# What an Acidic Patch on a CHRD Domain Asks of a Nanobody

The surface covered here is mostly loops, with short stretches of strand and helix at its edges. Several aspartates make it acidic, and glycines, a proline and a leucine lie among them. It belongs to a CHRD domain-containing protein from Erythrobacteraceae, and the binder is a nanobody, a single antibody domain that makes contact mainly through its three CDR loops.

Every structure and every verdict below is computed, not measured, so whether any of these designs really binds is unknown.

Target sequence: MRQFQNLARTSLVAASALALSACASYSANDPLDFGTRLAADLDGANEVPKLGDPDGSGDFLAALNAEGRMCYEMEARGTDLITAAHIHEGAAGVAGGVAAPLITPQLGQRANACTEIDAGLAQRILDNPGGFYVNLHNADYPAGAIRGQLRIVE

Starting nanobody: QVQLVESGGGLVQAGGSLRLSCAASGSISSINFMGWYRQAPGKQRELVATIRLDGKTMYADSVKGRFTISRDNAKNTVYLQMNSLKPEDTAVYYCRHKQFYGYTSTVYWGQGTQVTVSS

The predicted pose of the binder on its target:
Amino acid sequence: MRQFQNLARTSLVAASALALSACASYSANDPLDFGTRLAADLDGANEVPKLGDPDGSGDFLAALNAEGRMCYEMEARGTDLITAAHIHEGAAGVAGGVAAPLITPQLGQRANACTEIDAGLAQRILDNPGGFYVNLHNADYPAGAIRGQLRIVE
Amino acid sequence: QVQLVESGGGLVQAGGSLRLSCAASGSISSINFMGWYRQAPGKQRELVATIRLDGKTMYADSVKGRFTISRDNAKNTVYLQMNSLKPEDTAVYYCRHKQFYGYTSTVYWGQGTQVTVSS
């Protein structure tokens, strides 16, 4: 019994180190490998009715299933601090209402998150991704600094 | 601090060409956003062209196909090649540079260079 408890203590230390490394590795490698993959190319030129940030660009990548699970990543470049990010319902050239909130990226960082959206919304996005857009807002561009329509990829 | 010096403006006949240069000096970061704006008499300053760090460009519709922005990173210099010039292109052309300091940016302007296109 005493030797087994000592072996259990040593095994617990080794197992915890290995388990943490394995879990982190799997999560980092493939957060978007499910459902339908979506992308948007974000640009200040795409904002309406007024142009967004002329220096601003970014990207958005997501995986979305019909049940409303969405995992996504995005980055903004050439903008001041982002204060809000959304999916909006609106075709290209149309300013539409907020459909879902997103987390905000920090300058020089990619934002990463998983969230649950309404299943009815998920179905509408999957049926017509180009009728929805991602945009990022900041103090200089409260209506939107950079914007891009969703599209299905791969 | 950043200083911008424009050059290459002048008088040209319609259909002619000019090449503007803007040299940036001082405390230039490796991440910068440069572009050209212009202001005609009695009008607001308007975007002409921008170039981003990744090389992506944006042009005003009025100059698309006639103007080309380019950059020489080794010289911290941005260029505007202006072809097929029209009298409507007559303006003071300003170089603009945006540089980040932490999470906020500062926009720097040159003094401007006059472009005059005669009929």

Residues are numbered sequentially along each chain, not by an antibody scheme. In the starting model, the nanobody's CDR2 residues Arg52 and Lys56 both form salt bridges with target Asp43. In CDR3, Arg96 pairs with target Asp55, and Lys98 with target Asp53 and Asp55. Phe33, Met58, Phe100 and Tyr103 supply packing, while Ser105 hydrogen-bonds to target Asp80.

Each mutant is compared with the parent, meaning the best predicted design so far. A mutant becomes the new parent only if it is predicted to bind better.

## p.Phe33Tyr + p.Arg52Ile + p.Gly102Tyr

Is this triple mutant a poorer binder of the target than the parent? Yes, it is predicted to be a far poorer one, so the parent stays.

In the parent, Phe33 in CDR1 packs against target Asp55 and Gly78. Arg52 pairs with target Asp43, and its side chain also hydrogen-bonds to the backbone of Pro54 and Gly56. Gly102 in CDR3 has no lasting contact. None of the three new side chains can be placed reliably. Swapping a positive charge for greasy isoleucine beside an aspartate probably hurts, though the three effects cannot be separated.

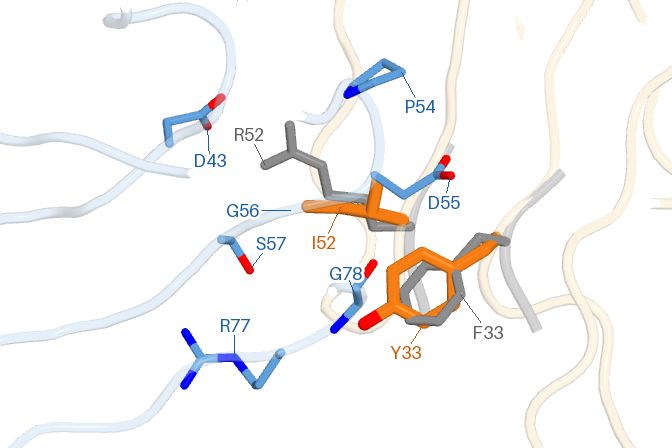
Close-up of p.Arg52Ile and p.Phe33Tyr laid onto the parent's pose, with the old side chains gray, the new ones orange and target residues, including Asp43, Pro54, Asp55 and Gly78, blue. These views use one predicted model apiece and draw its polar contacts as dashes; the description keeps to bonds found in a majority of the models.

## p.Lys56Arg

Does p.Lys56Arg make the binder stick better to the target? Yes, it is predicted to improve binding, and this mutant becomes the parent.

Residue 56 sits in CDR2, where lysine forms a salt bridge with target Asp43. Arginine keeps that bridge but comes close to target Arg77, a like charge. Elsewhere, the side chain of Thr50 gains a hydrogen bond to the backbone of target Pro54, which may contribute to the gain. The contacts at residue 56 alone do not explain it.

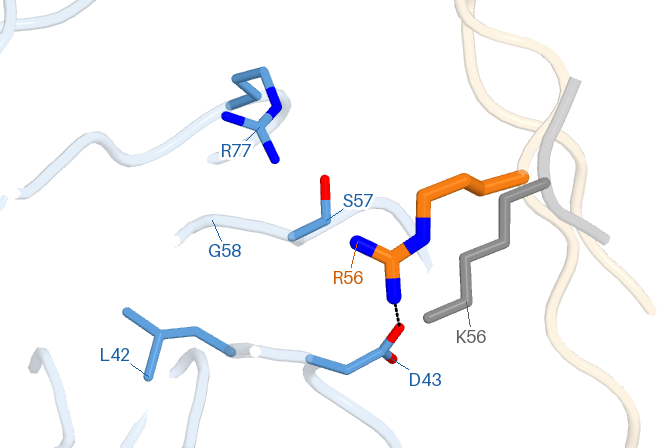
Close-up of p.Lys56Arg, with target residues Asp43, Ser57 and Arg77 among those drawn.

## p.Arg52Lys + p.Arg56Tyr + p.Tyr103Arg

True or false: with these three substitutions, the binder no longer binds the target as well as the parent. True; it is predicted to bind far less well, and the parent is kept.

Arg52 and Arg56 both pair with target Asp43 in the parent, and Tyr103 in CDR3 packs on target Leu107. The model gives no dependable position for any of the replacements. Tyrosine at 56 removes one of the two positive charges facing Asp43, a likely cost, but the blame may be shared with the other two changes.

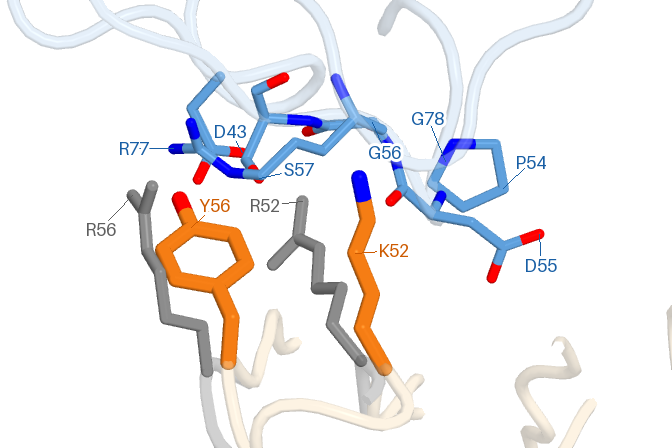
Close-up of p.Arg52Lys and p.Arg56Tyr laid onto the parent's pose, with target Asp43, Pro54, Asp55 and Arg77 among the residues drawn.

## p.Phe33Tyr + p.Phe100Val

Does this pair of substitutions leave the target bound more firmly than the parent does? No, less firmly, by prediction, and the parent stands.

Phe33 packs on target Asp55 and Gly78. Phe100, in CDR3, lies against target Gly78, Thr79 and Leu107. Neither replacement settles into a position that can be trusted. Valine is smaller than phenylalanine and has no aromatic ring, so it probably covers less of this surface. The contribution of Tyr33 remains unresolved.

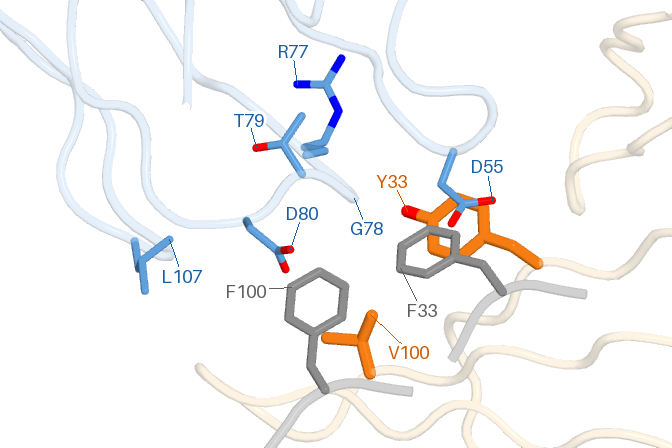
Close-up of p.Phe33Tyr and p.Phe100Val, with target residues Asp55, Gly78, Thr79 and Leu107 among those drawn.

## p.Arg52Asn + p.Arg56Gln + p.Arg96Leu

What is the effect of these three substitutions on the affinity of the binder for the target? Predicted affinity falls sharply, and the parent is unchanged.

The parent's Arg52 and Arg56 pair with target Asp43, while Arg96 in CDR3 pairs with target Asp55. The mutant's side chains have no reliable placement. All three substitutions discard a positive charge opposite an acidic residue, which is the likeliest reason for the large loss, though the share owed to each is unknown.

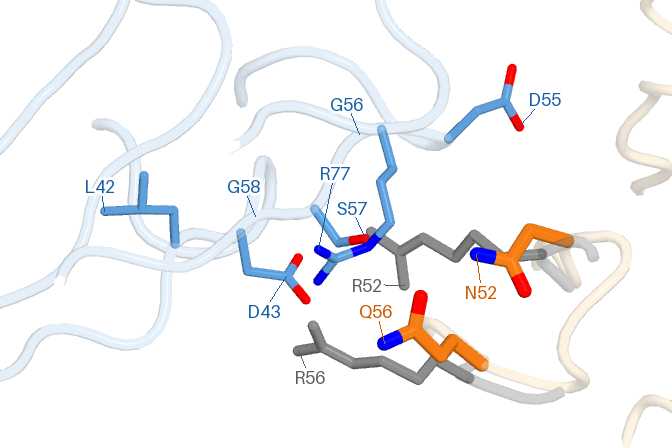
Close-up of p.Arg52Asn and p.Arg56Gln laid onto the parent's pose, with target Asp43, Asp55, Gly56 and Arg77 among the residues drawn.

## p.Arg52Phe

Is the p.Arg52Phe mutant a poorer binder of the target than the parent? Yes, far poorer, according to the prediction, and it is not carried forward.

This substitution stands alone, so the loss belongs to residue 52. There, arginine bridges to target Asp43, hydrogen-bonds to the backbone of Pro54 and Gly56, and packs on Asp55. Phenylalanine's own position is uncertain in the model. It has bulk and an aromatic ring but no charge to offer Asp43, which probably accounts for much of the drop.

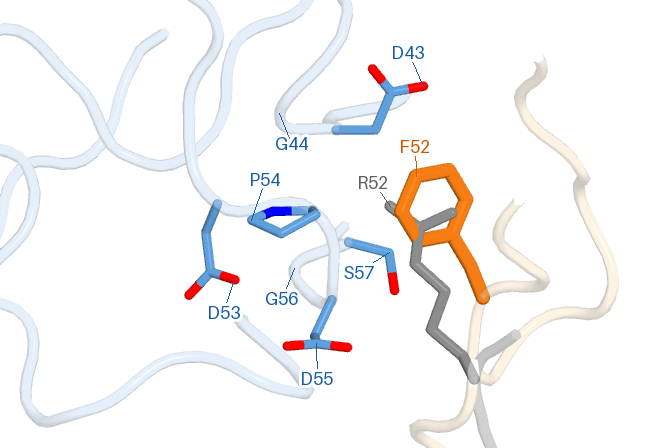
Close-up of p.Arg52Phe, with target residues Asp43, Pro54, Asp55 and Gly56 among those drawn.

## p.Lys98Ala + p.Ser105Asn

Do these two CDR3 substitutions make the binder stick better to the target? No, they are predicted to make binding much worse, and the parent remains.

Lys98 forms salt bridges with target Asp53 and Asp55, and its side chain hydrogen-bonds to the backbone of Gly78. Ser105 hydrogen-bonds to target Asp80 through both its backbone and its side chain. Neither new residue is placed with confidence. Alanine is short and uncharged, so it cannot replace lysine's salt bridges. How much p.Ser105Asn adds to the loss is unclear.

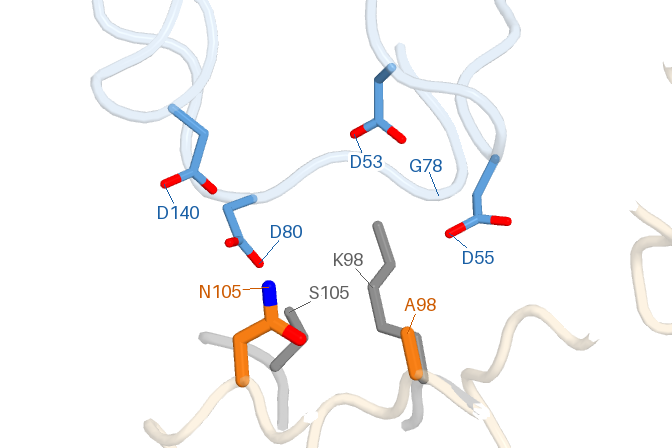
Close-up of p.Lys98Ala and p.Ser105Asn laid onto the parent's pose, with target Asp53, Asp55, Gly78 and Asp80 among the residues drawn.

## p.Phe33His + p.Leu53Asp

True or false: with this pair, the binder no longer binds the target as well as the parent. False; it is predicted to bind better, and it becomes the parent.

Phe33 packs on target Asp55 and Gly78. His33 still packs on Asp55 and adds a hydrogen bond to it, a plausible benefit of a polar ring beside an acid. Residue 53, in CDR2, has no steady contact before or after. Meanwhile Thr50 loses its hydrogen bond to Pro54, and Lys98 loses its links to Asp53 and Gly78. The contacts therefore explain the gain only in part, and the two substitutions share the credit.

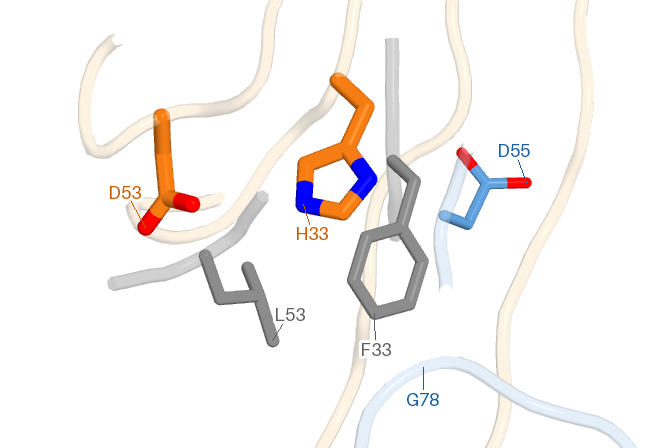
Close-up of p.Phe33His and p.Leu53Asp, with target residues Asp55 and Gly78 drawn.

## p.His33Asn + p.Thr50Glu + p.Lys98His

Does this triple mutant hold the target more firmly than the parent does? No, it is predicted to hold it far less firmly, and the parent stays in place.

In the parent, His33 hydrogen-bonds to target Asp55, Thr50 in CDR2 packs on target Pro54, and Lys98 pairs with Asp55. The replacements have no well-defined positions. Glutamate brings a negative charge to an already acidic surface, so repulsion is a reasonable suspicion, but the other two changes may matter as much.

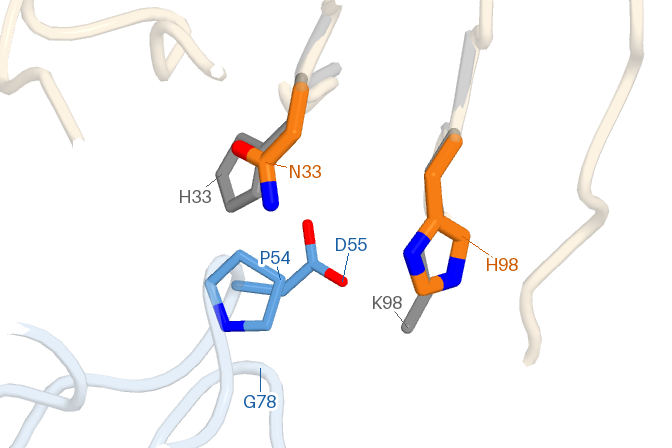
Close-up of p.Lys98His and p.His33Asn laid onto the parent's pose, with target Pro54, Asp55 and Gly78 drawn.

## p.His33Tyr + p.Met58Leu

What does this pair do to the affinity of the binder for the target? Nothing discernible, by prediction, so the parent is retained.

Tyr33 keeps the packing on target Asp55, adds Gly78, and hydrogen-bonds to that glycine's backbone. In CDR2, Met58 packs on target Gly44, Ala45, Leu51 and Pro54, whereas Leu58 keeps only Ala45 and Pro54. The pose shifts, and Asp53 of the binder now pairs with target Arg77, while framework Leu47 loses Pro54. Gains and losses seem to balance.

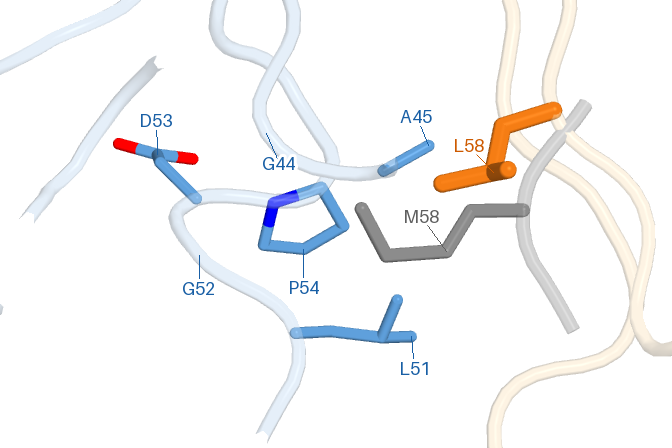
Close-up of p.Met58Leu, with target residues Gly44, Ala45, Leu51 and Pro54 among those drawn.

## p.Arg52Tyr + p.Met58Leu + p.Tyr103Ser

Is this triple mutant a poorer binder than the parent? Yes, a far poorer one in the prediction, and the parent is kept.

Arg52 pairs with target Asp43 and hydrogen-bonds to the backbone of Pro54 and Gly56. Met58 packs on the nearby hydrophobic surface, and Tyr103 on Leu107. No replacement is confidently positioned. Losing the charge at 52 is a likely cause, since tyrosine cannot form a salt bridge with Asp43 as arginine does, but smaller Ser103 may contribute too.

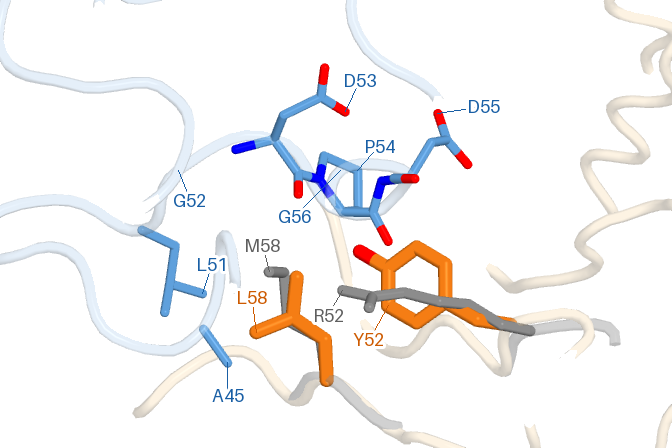
Close-up of p.Met58Leu and p.Arg52Tyr laid onto the parent's pose, with target Ala45, Leu51, Pro54 and Asp55 among the residues drawn.

## p.Arg56Lys

Does p.Arg56Lys make the binder stick better to the target? No, binding is predicted to stay roughly where it is, and the parent does not change.

Arginine and lysine both form the salt bridge with target Asp43. The positive charge is what they share, and in this parent it appears to be enough. The earlier advantage of arginine over lysine arose in a different sequence background, so the preference may depend on the neighbors.

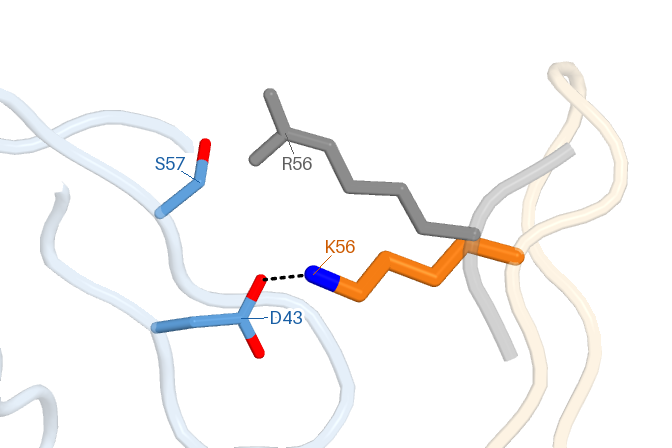
Close-up of p.Arg56Lys, with target residues Asp43 and Ser57 drawn.

## p.Thr50Ser + p.Met58Phe + p.Tyr59Leu

True or false: with these CDR2 substitutions, the binder no longer binds the target as well as the parent. True; the predicted loss is large, and the parent holds.

Thr50 packs on target Pro54, Met58 covers Gly44, Ala45, Leu51 and Pro54, and Tyr59 only grazes Leu51. The new side chains cannot be located with confidence. Phenylalanine is bulkier and more rigid than methionine and may fit poorly here, though nothing isolates it from its two companions.

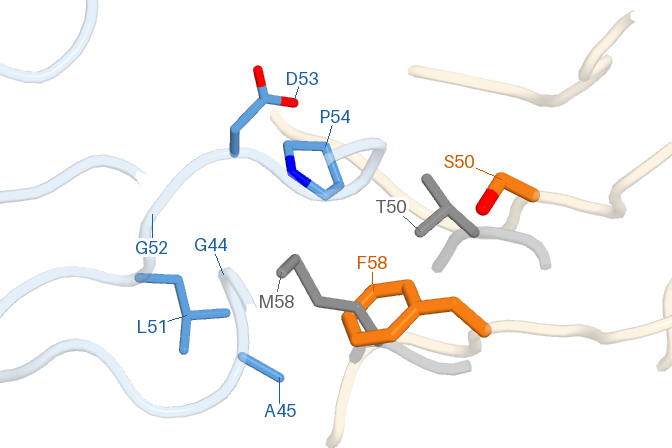
Close-up of p.Met58Phe and p.Thr50Ser, with target residues Gly44, Ala45, Leu51 and Pro54 among those drawn.

## p.Arg96Asn

Does p.Arg96Asn leave the target bound more firmly than the parent does? No, less firmly, the prediction says, and the parent survives.

Arg96 forms a salt bridge with target Asp55. Asn96 makes no lasting contact, although Phe100 moves in to pack on Asp55. Asparagine is shorter and uncharged, so the lost salt bridge is the probable cause, and the new packing does not make up for it.

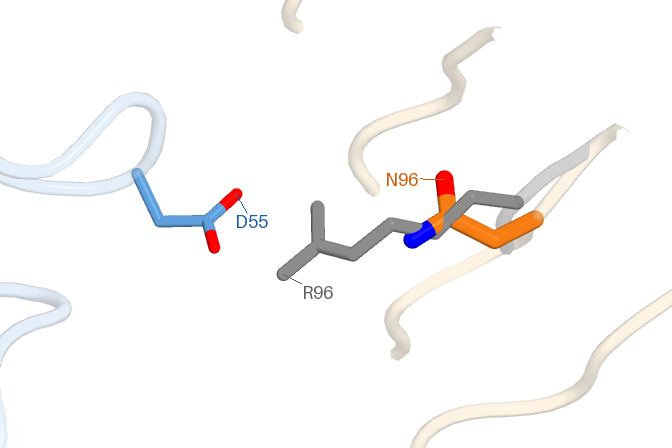
Close-up of p.Arg96Asn, with target residue Asp55 drawn.

## p.Arg52Lys + p.Arg56Lys + p.Tyr101Glu

What is the effect of these three substitutions on the binder's affinity for the target? Predicted affinity increases, and the mutant becomes the parent.

Lys52 keeps the salt bridge with target Asp43 and packs on Pro54, Asp55 and Gly56, though arginine's hydrogen bonds to the backbone are gone. Lys56 now makes only slight contact with Asp43. Residue 101, in CDR3, has no steady contact as tyrosine or as glutamate. Retained charge at 52 fits the result, but the contacts do not explain the improvement, and no single substitution can claim it.

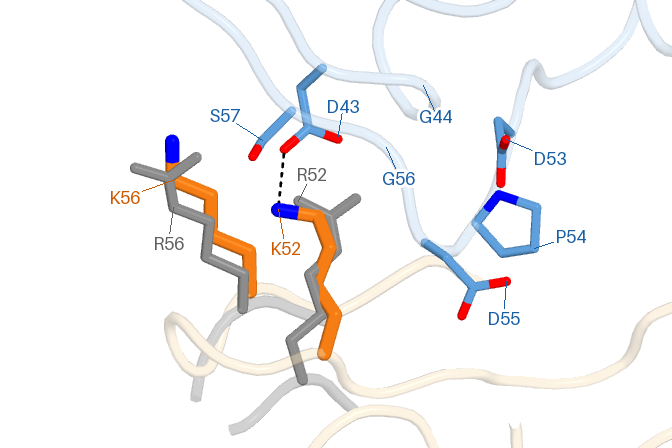
Close-up of p.Arg52Lys and p.Arg56Lys, with target residues Asp43, Pro54, Asp55 and Gly56 among those drawn.

## The best design

This last mutant is the best of the series and is predicted to bind far better than the starting nanobody. It differs from the start by p.Phe33His, p.Arg52Lys, p.Leu53Asp and p.Tyr101Glu, with residue 56 back to lysine. Confidence in its modelled interface is moderate.

Final nanobody: QVQLVESGGGLVQAGGSLRLSCAASGSISSINHMGWYRQAPGKQRELVATIKDDGKTMYADSVKGRFTISRDNAKNTVYLQMNSLKPEDTAVYYCRHKQFEGYTSTVYWGQGTQVTVSS

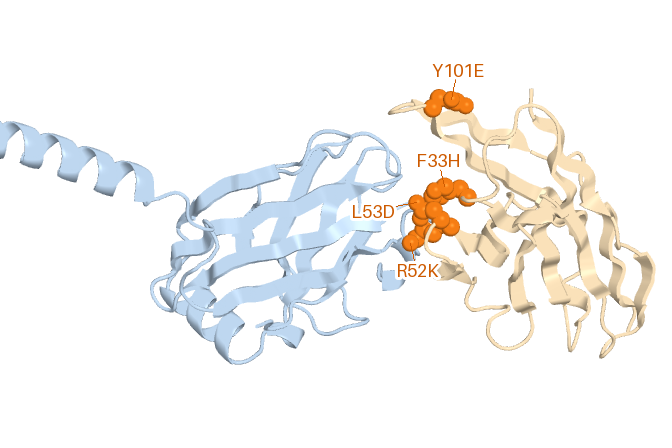
The whole final complex, with the target pale blue, the binder pale orange and the side chains that differ from the start shown as orange spheres.

## What this target wants from a binder

The predictions favor positive charge facing the target's aspartates. Position 52 needs lysine or arginine opposite Asp43: phenylalanine alone is very costly, and isoleucine, asparagine and tyrosine appear only in mutants that lose badly. Position 56 accepts either basic residue, while tyrosine and glutamine occur only in losing combinations. Position 96 favors arginine for Asp55, since asparagine alone weakens predicted binding. Lysine at 98 is worth keeping, although alanine and histidine were never tried there alone.

Position 33 suits a ring that can also hydrogen-bond. Histidine is in the best design, and tyrosine matches it in one pairing, though tyrosine also appears in losing mutants. Position 58 wants a flexible, hydrophobic side chain: methionine serves well, leucine is tolerated in one pairing, and phenylalanine is doubtful. Aromatic residues at 100 and 103 look sensible to keep, but their replacements were always tested in company.

What to avoid is trading a basic contact residue for a neutral one. Adding negative charge at a contact position such as 50 also looks risky, whereas the acidic residues at 53 and 101, which make no steady contact in the best design, are compatible with strong predicted binding.